Scientist: The target is a gammaproteobacterial sulfur relay protein of the TusE/DsrC/DsvC family: MMTQTTSGKMQTNPYAIYNLAVCVDGREILTDQEGYIQDMDDWSEGFSKALAEREGLQLNEEHWEVIRYIRHYHEEHRVQAPVRDMIRHFSKAWGKERGNNRYLHEIFPKGGPQKQGNRLAGIRKTKGEH

The starting binder is a nanobody, numbered sequentially along its chain: EVQLVESGGGTVQPGGSLRLSCEVSGTGFSIVKRGWDRQAPGKQRELVATINRFGKINYADSVKGRFAISRDKDKNTVYLEMNNLKPEDTAVYYCDVLAIYYYDDDAEKSWGQGTQVTVSS

How does it sit?

Colleague: All structures and outcomes here are computed, not measured. The nanobody lies against a mostly helical surface. In CDR3, I100, Y102 and Y103 cover a patch around the target's Y69, H72 and H89, while D105 pairs with target K92. S30 in CDR1 hydrogen-bonds to target H89. R53 in CDR2 and framework R71 form salt bridges with target E65 and E61, respectively.

Scientist: With that as the current lead, what does Y102->Q do?

Colleague: It ranks far worse. The tyrosine rests against the target's Y69, H72 and H89, and with glutamine no reliable binding pose emerges. This aromatic patch probably needs a broad ring against it.

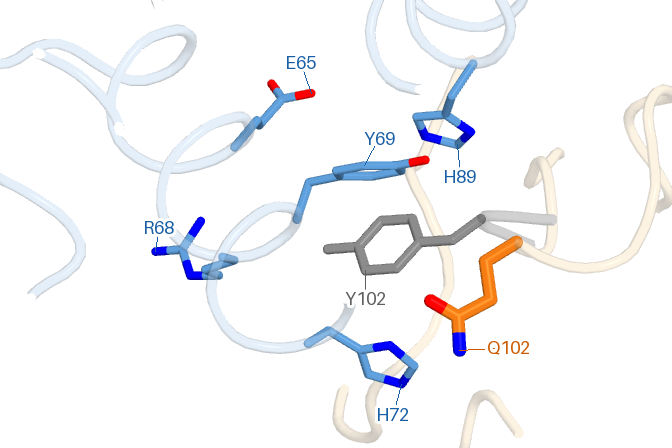
Y102->Q, overlaid on the earlier pose near target Y69, H72 and H89, with the old side chain gray, the new one orange and target residues blue. Throughout, dashed lines are the polar contacts of just the one model drawn; the text counts only contacts that most of the models share.

Scientist: And D105->N?

Colleague: The predicted effect is negative. Asparagine still touches target K92, with a backbone hydrogen bond, but the salt bridge disappears, as does Y103's hydrogen bond to target H72. The negative charge seems useful here.

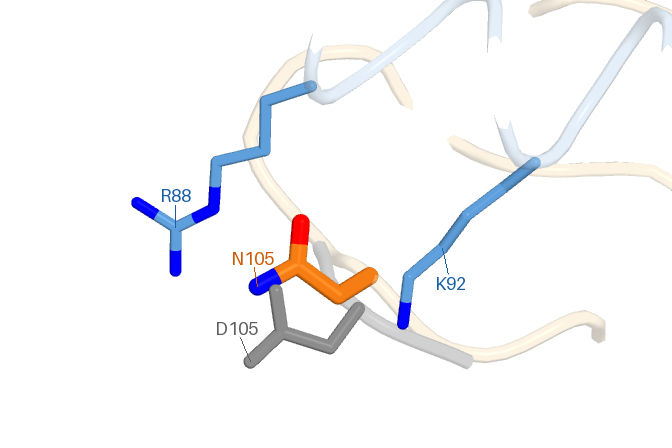
D105->N beside target R88 and K92.

Scientist: What about E108->R in CDR3?

Colleague: The ranking is essentially unchanged, so the current lead stays. Neither side chain keeps contact with the target, which may explain why reversing the charge is tolerated, although Y103's hydrogen bond to target H72 is lost.

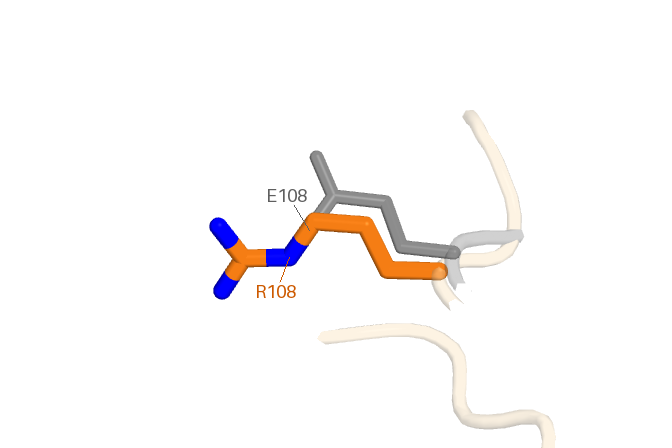
E108->R, with no target residue close enough to show.

Scientist: Suppose I100->T comes with D105->N?

Colleague: That variant is a poorer predicted binder. The smaller, polar threonine keeps isoleucine's contacts with target H89 and K92 but not A93, and N105 only grazes K92. Since D105->N is unfavorable alone, threonine's share is unclear.

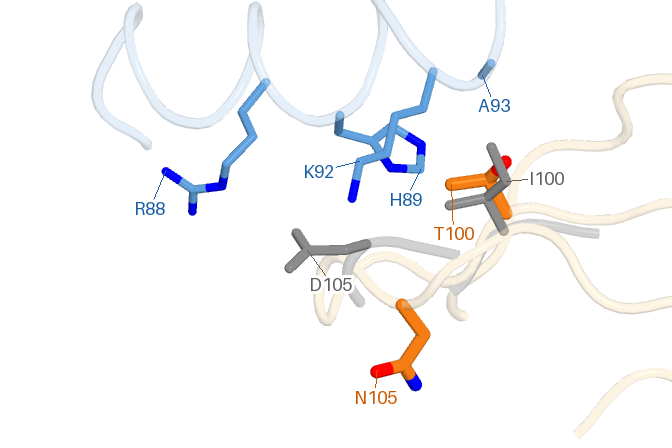
I100->T and D105->N near target R88, H89, K92 and A93.

Scientist: How about S30->N with Y103->I?

Colleague: The predicted effect is strongly negative, and the nanobody has no dependable pose. The pair removes the serine that bonds to target H89 and the tyrosine that lies against target Y69, H72 and Y73. Either loss could be responsible.

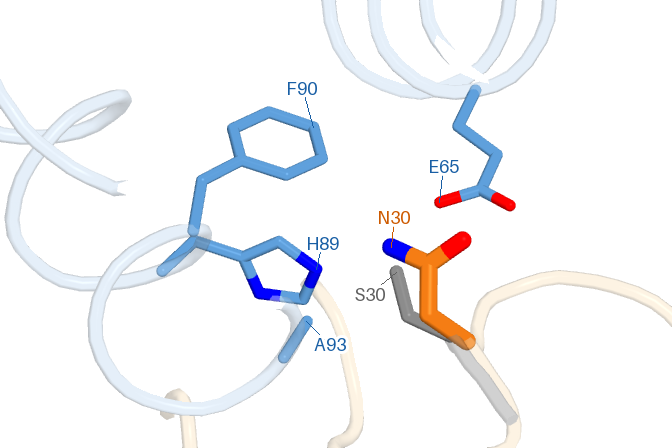
S30->N among target E65, H89, F90 and A93.

Scientist: What happens with G28->S in CDR1?

Colleague: It ranks worse. Glycine hardly reaches target H72, whereas serine hydrogen-bonds to it, so the contacts don't explain the result. The loop may benefit from glycine's backbone freedom.

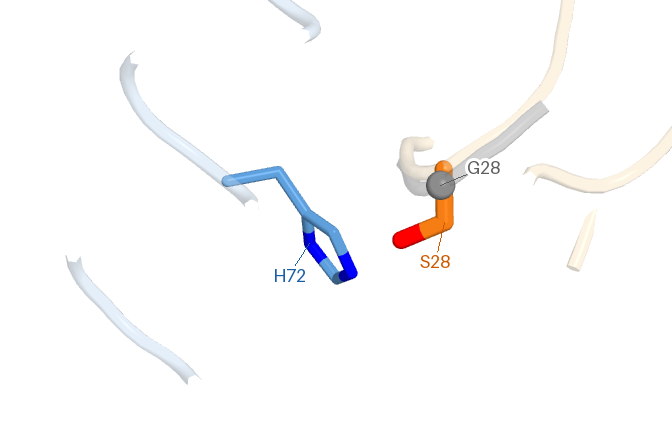
G28->S next to target H72.

Scientist: And I100->M?

Colleague: It is predicted to destabilize the complex severely. Isoleucine fits against target H89, K92 and A93, while methionine yields no trustworthy pose. Both are hydrophobic, so the compact, branched shape probably matters.

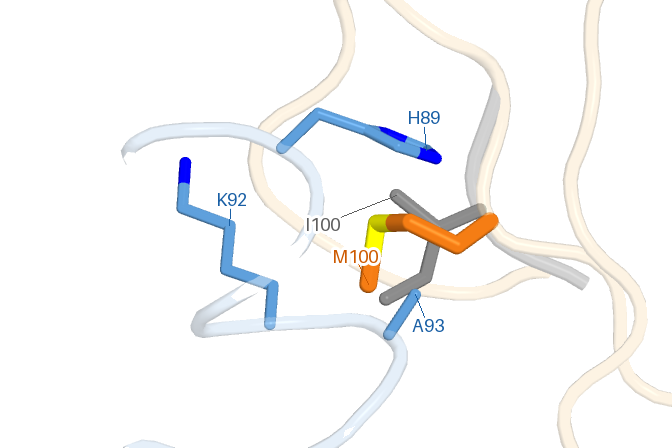
I100->M facing target H89, K92 and A93.

Scientist: What does Y101->I do?

Colleague: It gives a better predicted binder and becomes the current lead. Either residue only brushes target H89, but nearby Y103 gains hydrogen bonds to the backbone of target H72 and Y73 and now reaches H77. Isoleucine may help indirectly, by shaping CDR3.

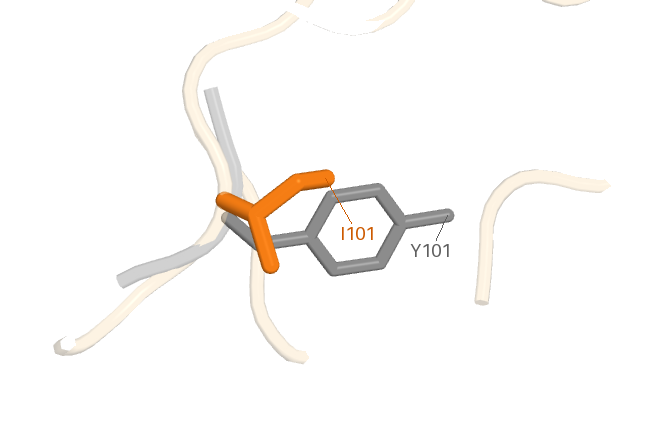
Y101->I, with no target residue within drawing range.

Scientist: On that background, what about R53->K?

Colleague: The predicted effect is positive, and it is carried forward. Lysine keeps arginine's salt bridge to target E65 and its packing against W94. Meanwhile, D105 trades its salt bridge with target K92 for a backbone hydrogen bond, and also bonds to and rests against H89. A small shift in seating could account for the gain.

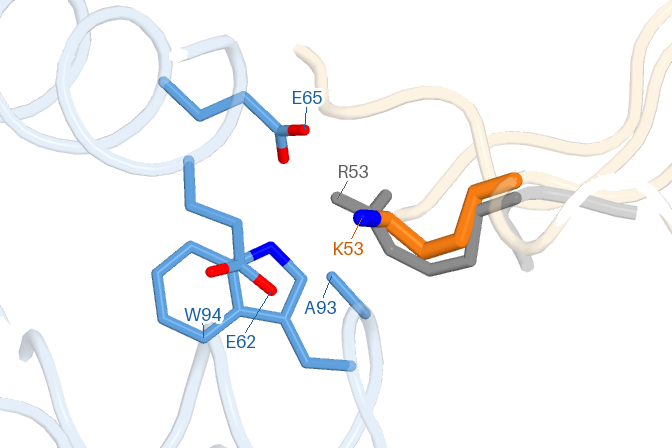
R53->K near target E62, E65, A93 and W94.

Scientist: And N52->D in CDR2 with A107->E in CDR3?

Colleague: Together they are predicted to stabilize the complex, and both join the current lead. Neither position contacts the target consistently, before or after, so direct contacts offer no explanation. The added negative charge might complement nearby basic target residues, but neither mutation can be credited alone.

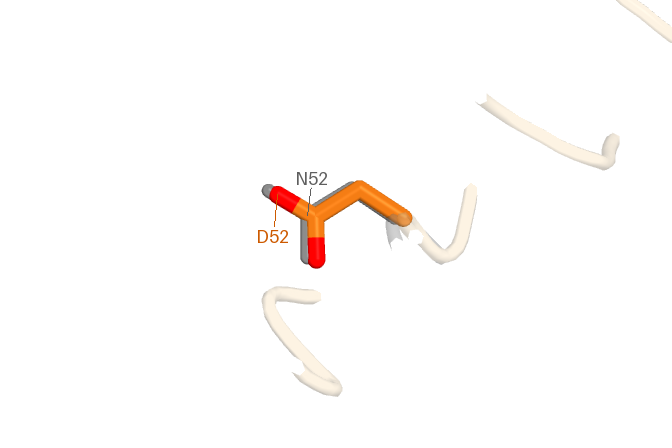
N52->D, with no target residue near enough to appear.

Scientist: How does I101->N fare?

Colleague: It ranks worse. Asparagine, like isoleucine, scarcely meets target H89. However, Y102 loses a hydrogen bond to the target's Y69 backbone and picks up contact with R68. Y103 loses its packing on target Y69 and its bond to the H72 backbone. Position 101 again appears to steer its neighbors.

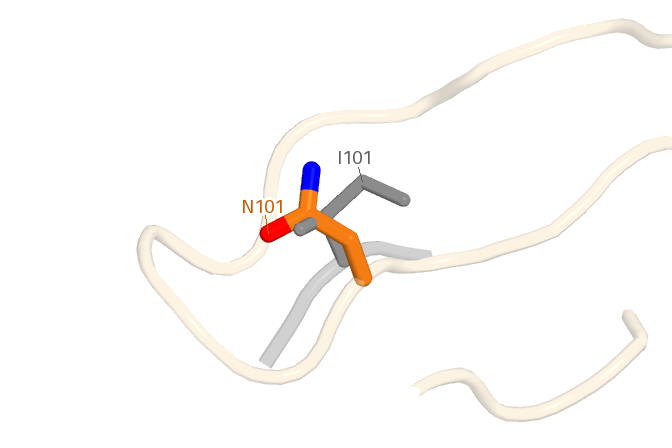
I101->N, with no target residue in drawing range.

Scientist: What about D105->E?

Colleague: The predicted effect is about neutral, so aspartate stays. In the current lead, D105 forms a salt bridge with target R88. Glutamate merely packs against R88, but preserves the hydrogen bonds to target H89 and K92. Retaining the charge and those bonds may be enough.

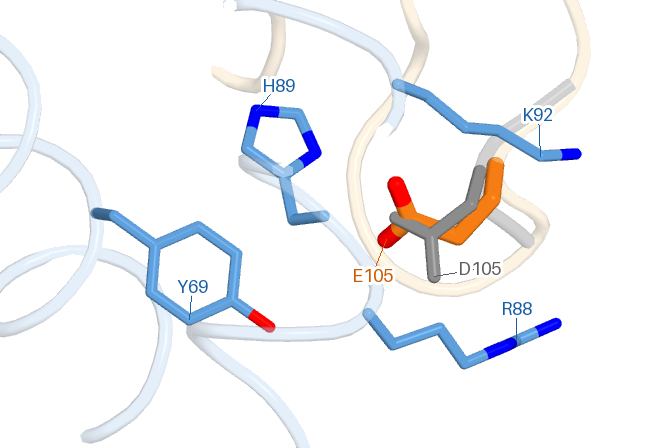
D105->E near target Y69, R88, H89 and K92.

Scientist: And G28->L together with Y103->L?

Colleague: That is a much poorer predicted binder. L28 gains packing on target H72, and L103 still touches target Y69, H72, Y73 and E76. But the tyrosine's hydrogen bonds and its contact with target H77 vanish, along with Y102's bond to the target's Y69 backbone. Leucine lacks both ring and hydroxyl, a plausible cause, though replacing G28 may also contribute.

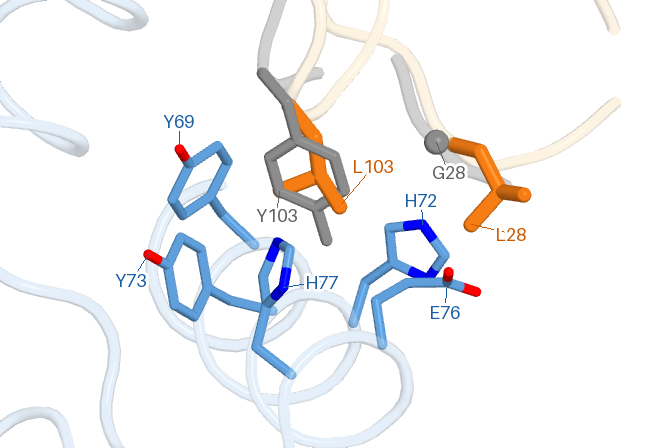
Y103->L and G28->L, with target Y69, H72, Y73, E76 and H77.

Scientist: What comes of Y102->R with D105->N?

Colleague: The variant ranks far worse, with no credible pose. It gives up the ring against target Y69, H72 and H89, and the charge paired with target R88. That fits the earlier single mutations at these positions, but the two effects cannot be separated.

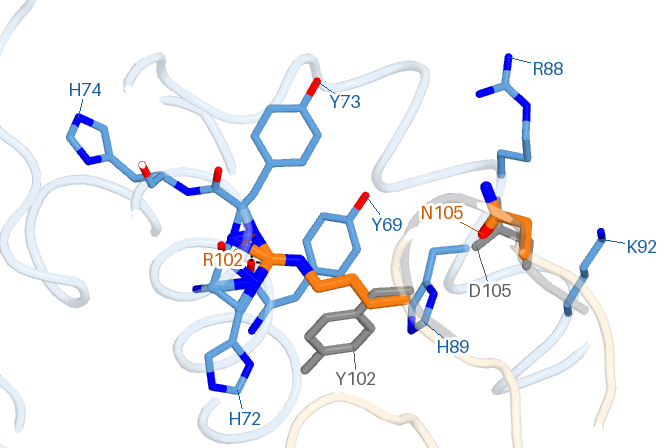
Y102->R and D105->N near target Y69, H72, R88, H89 and K92.

Scientist: How about K53->Y?

Colleague: It is predicted to destabilize the complex. Tyrosine spreads across target E61, E62, E65 and W94 and hydrogen-bonds to the E62 backbone, but the salt bridge to E65 is gone. This acidic patch apparently values positive charge over broader contact.

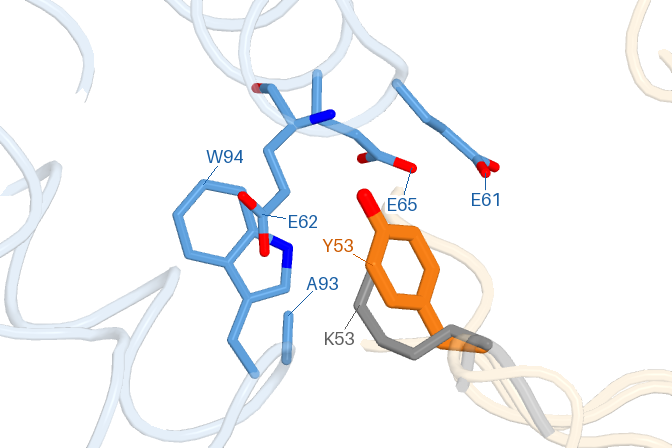
K53->Y against target E61, E62, E65, A93 and W94.

Scientist: And restoring two starting residues, with K53->R and I101->Y?

Colleague: The predicted effect is negative. Arginine keeps the contacts with target E65 and W94 and adds a hydrogen bond to the A93 backbone. Y101 remains at the fringe of target H89, but Y102 and Y103 lose their bonds to the target backbone at Y69 and H72, respectively, and Y103 comes off Y69. This resembles the I101->N pattern.

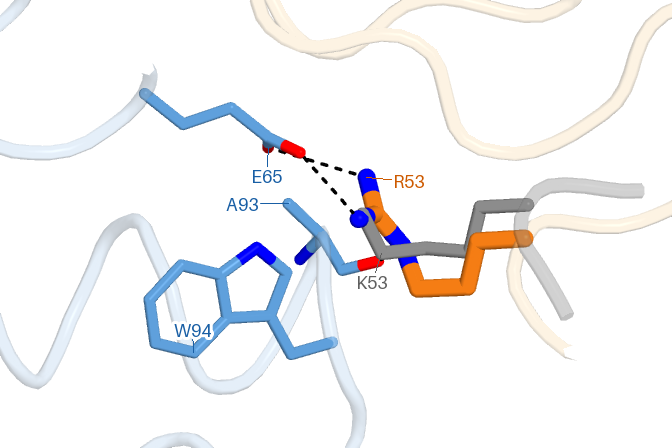
K53->R beside target E65, A93 and W94.

Scientist: What does I101->Y do alone?

Colleague: It ranks far worse than the current lead. Position 101 still makes little contact, yet Y102 and Y103 suffer those same losses, and Y102 now touches target R68. This supports an indirect role for isoleucine. The drop is larger than with R53 present, so lysine's advantage appears to depend on the residue at 101.

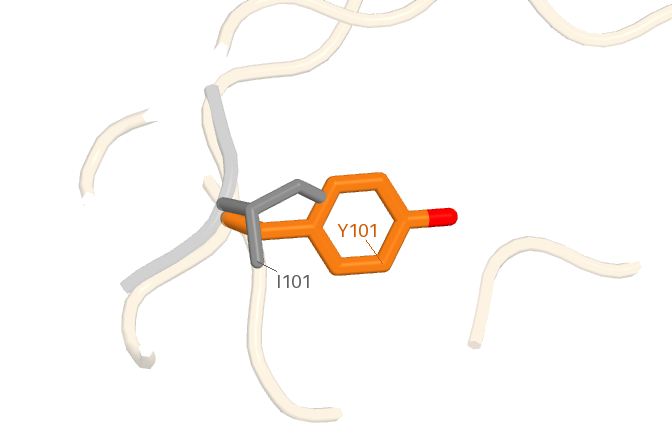
I101->Y, with no target residue close enough to draw.

Scientist: And S30->A?

Colleague: It makes a far poorer predicted binder. Serine packs against target H89 and hydrogen-bonds to it, whereas alanine only skims target E65, H89 and A93. The mutation removes just a hydroxyl, suggesting that this bond is an important anchor.

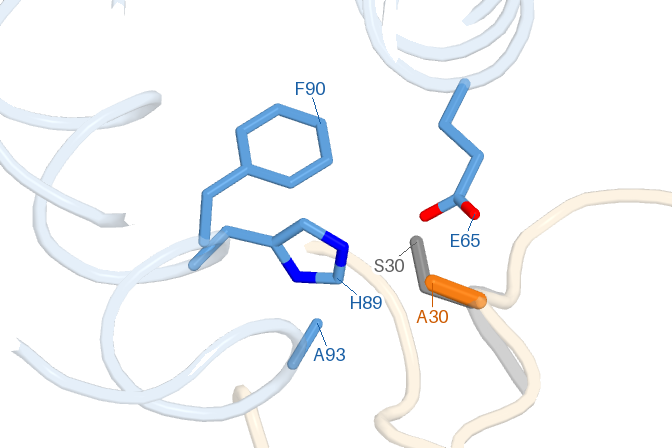
S30->A near target E65, H89, F90 and A93.

Scientist: Which design ranks best overall?

Colleague: The one carrying Y101->I, R53->K, N52->D and A107->E. It ranks far better than the start, with a confidently predicted interface.

Its sequence is: EVQLVESGGGTVQPGGSLRLSCEVSGTGFSIVKRGWDRQAPGKQRELVATIDKFGKINYADSVKGRFAISRDKDKNTVYLEMNNLKPEDTAVYYCDVLAIIYYDDDEEKSWGQGTQVTVSS

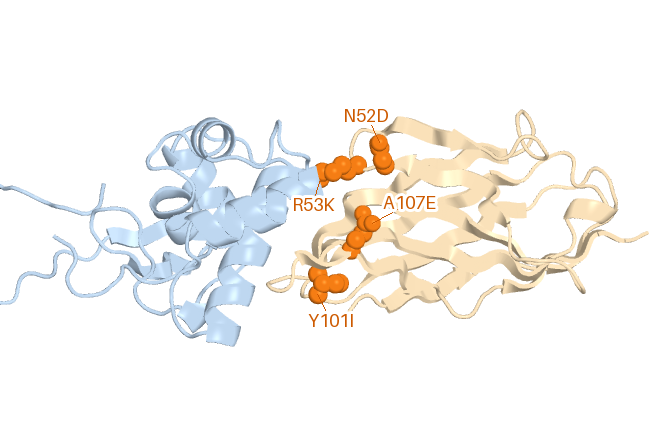
The final complex, with the target pale blue, the binder pale orange and side chains that differ from the start as orange spheres.

Scientist: So what does this target want from a binder?

Colleague: The predictions favor tyrosines at binder positions 102 and 103, covering the target's Y69, H72, Y73 and H89 with rings and hydrogen bonds. They favor isoleucine at 100 for direct packing and at 101, apparently to position those tyrosines, plus serine at 30 to bond with target H89.

Around that core, charges should be complementary: an acidic residue at binder position 105 near target R88 and K92, and a basic one at 53 for target E65, preferably lysine alongside I101. D52 and E107 are favored as a pair. Binder R71 meets target E61 and F54 rests on target R98, though neither is tested by mutation.

The predictions argue against replacing the central tyrosines or G28, putting methionine at 100, removing the hydroxyl at 30, or neutralizing 53 or 105. Extra contacts alone, as with S28 or Y53, do not ensure better predicted binding.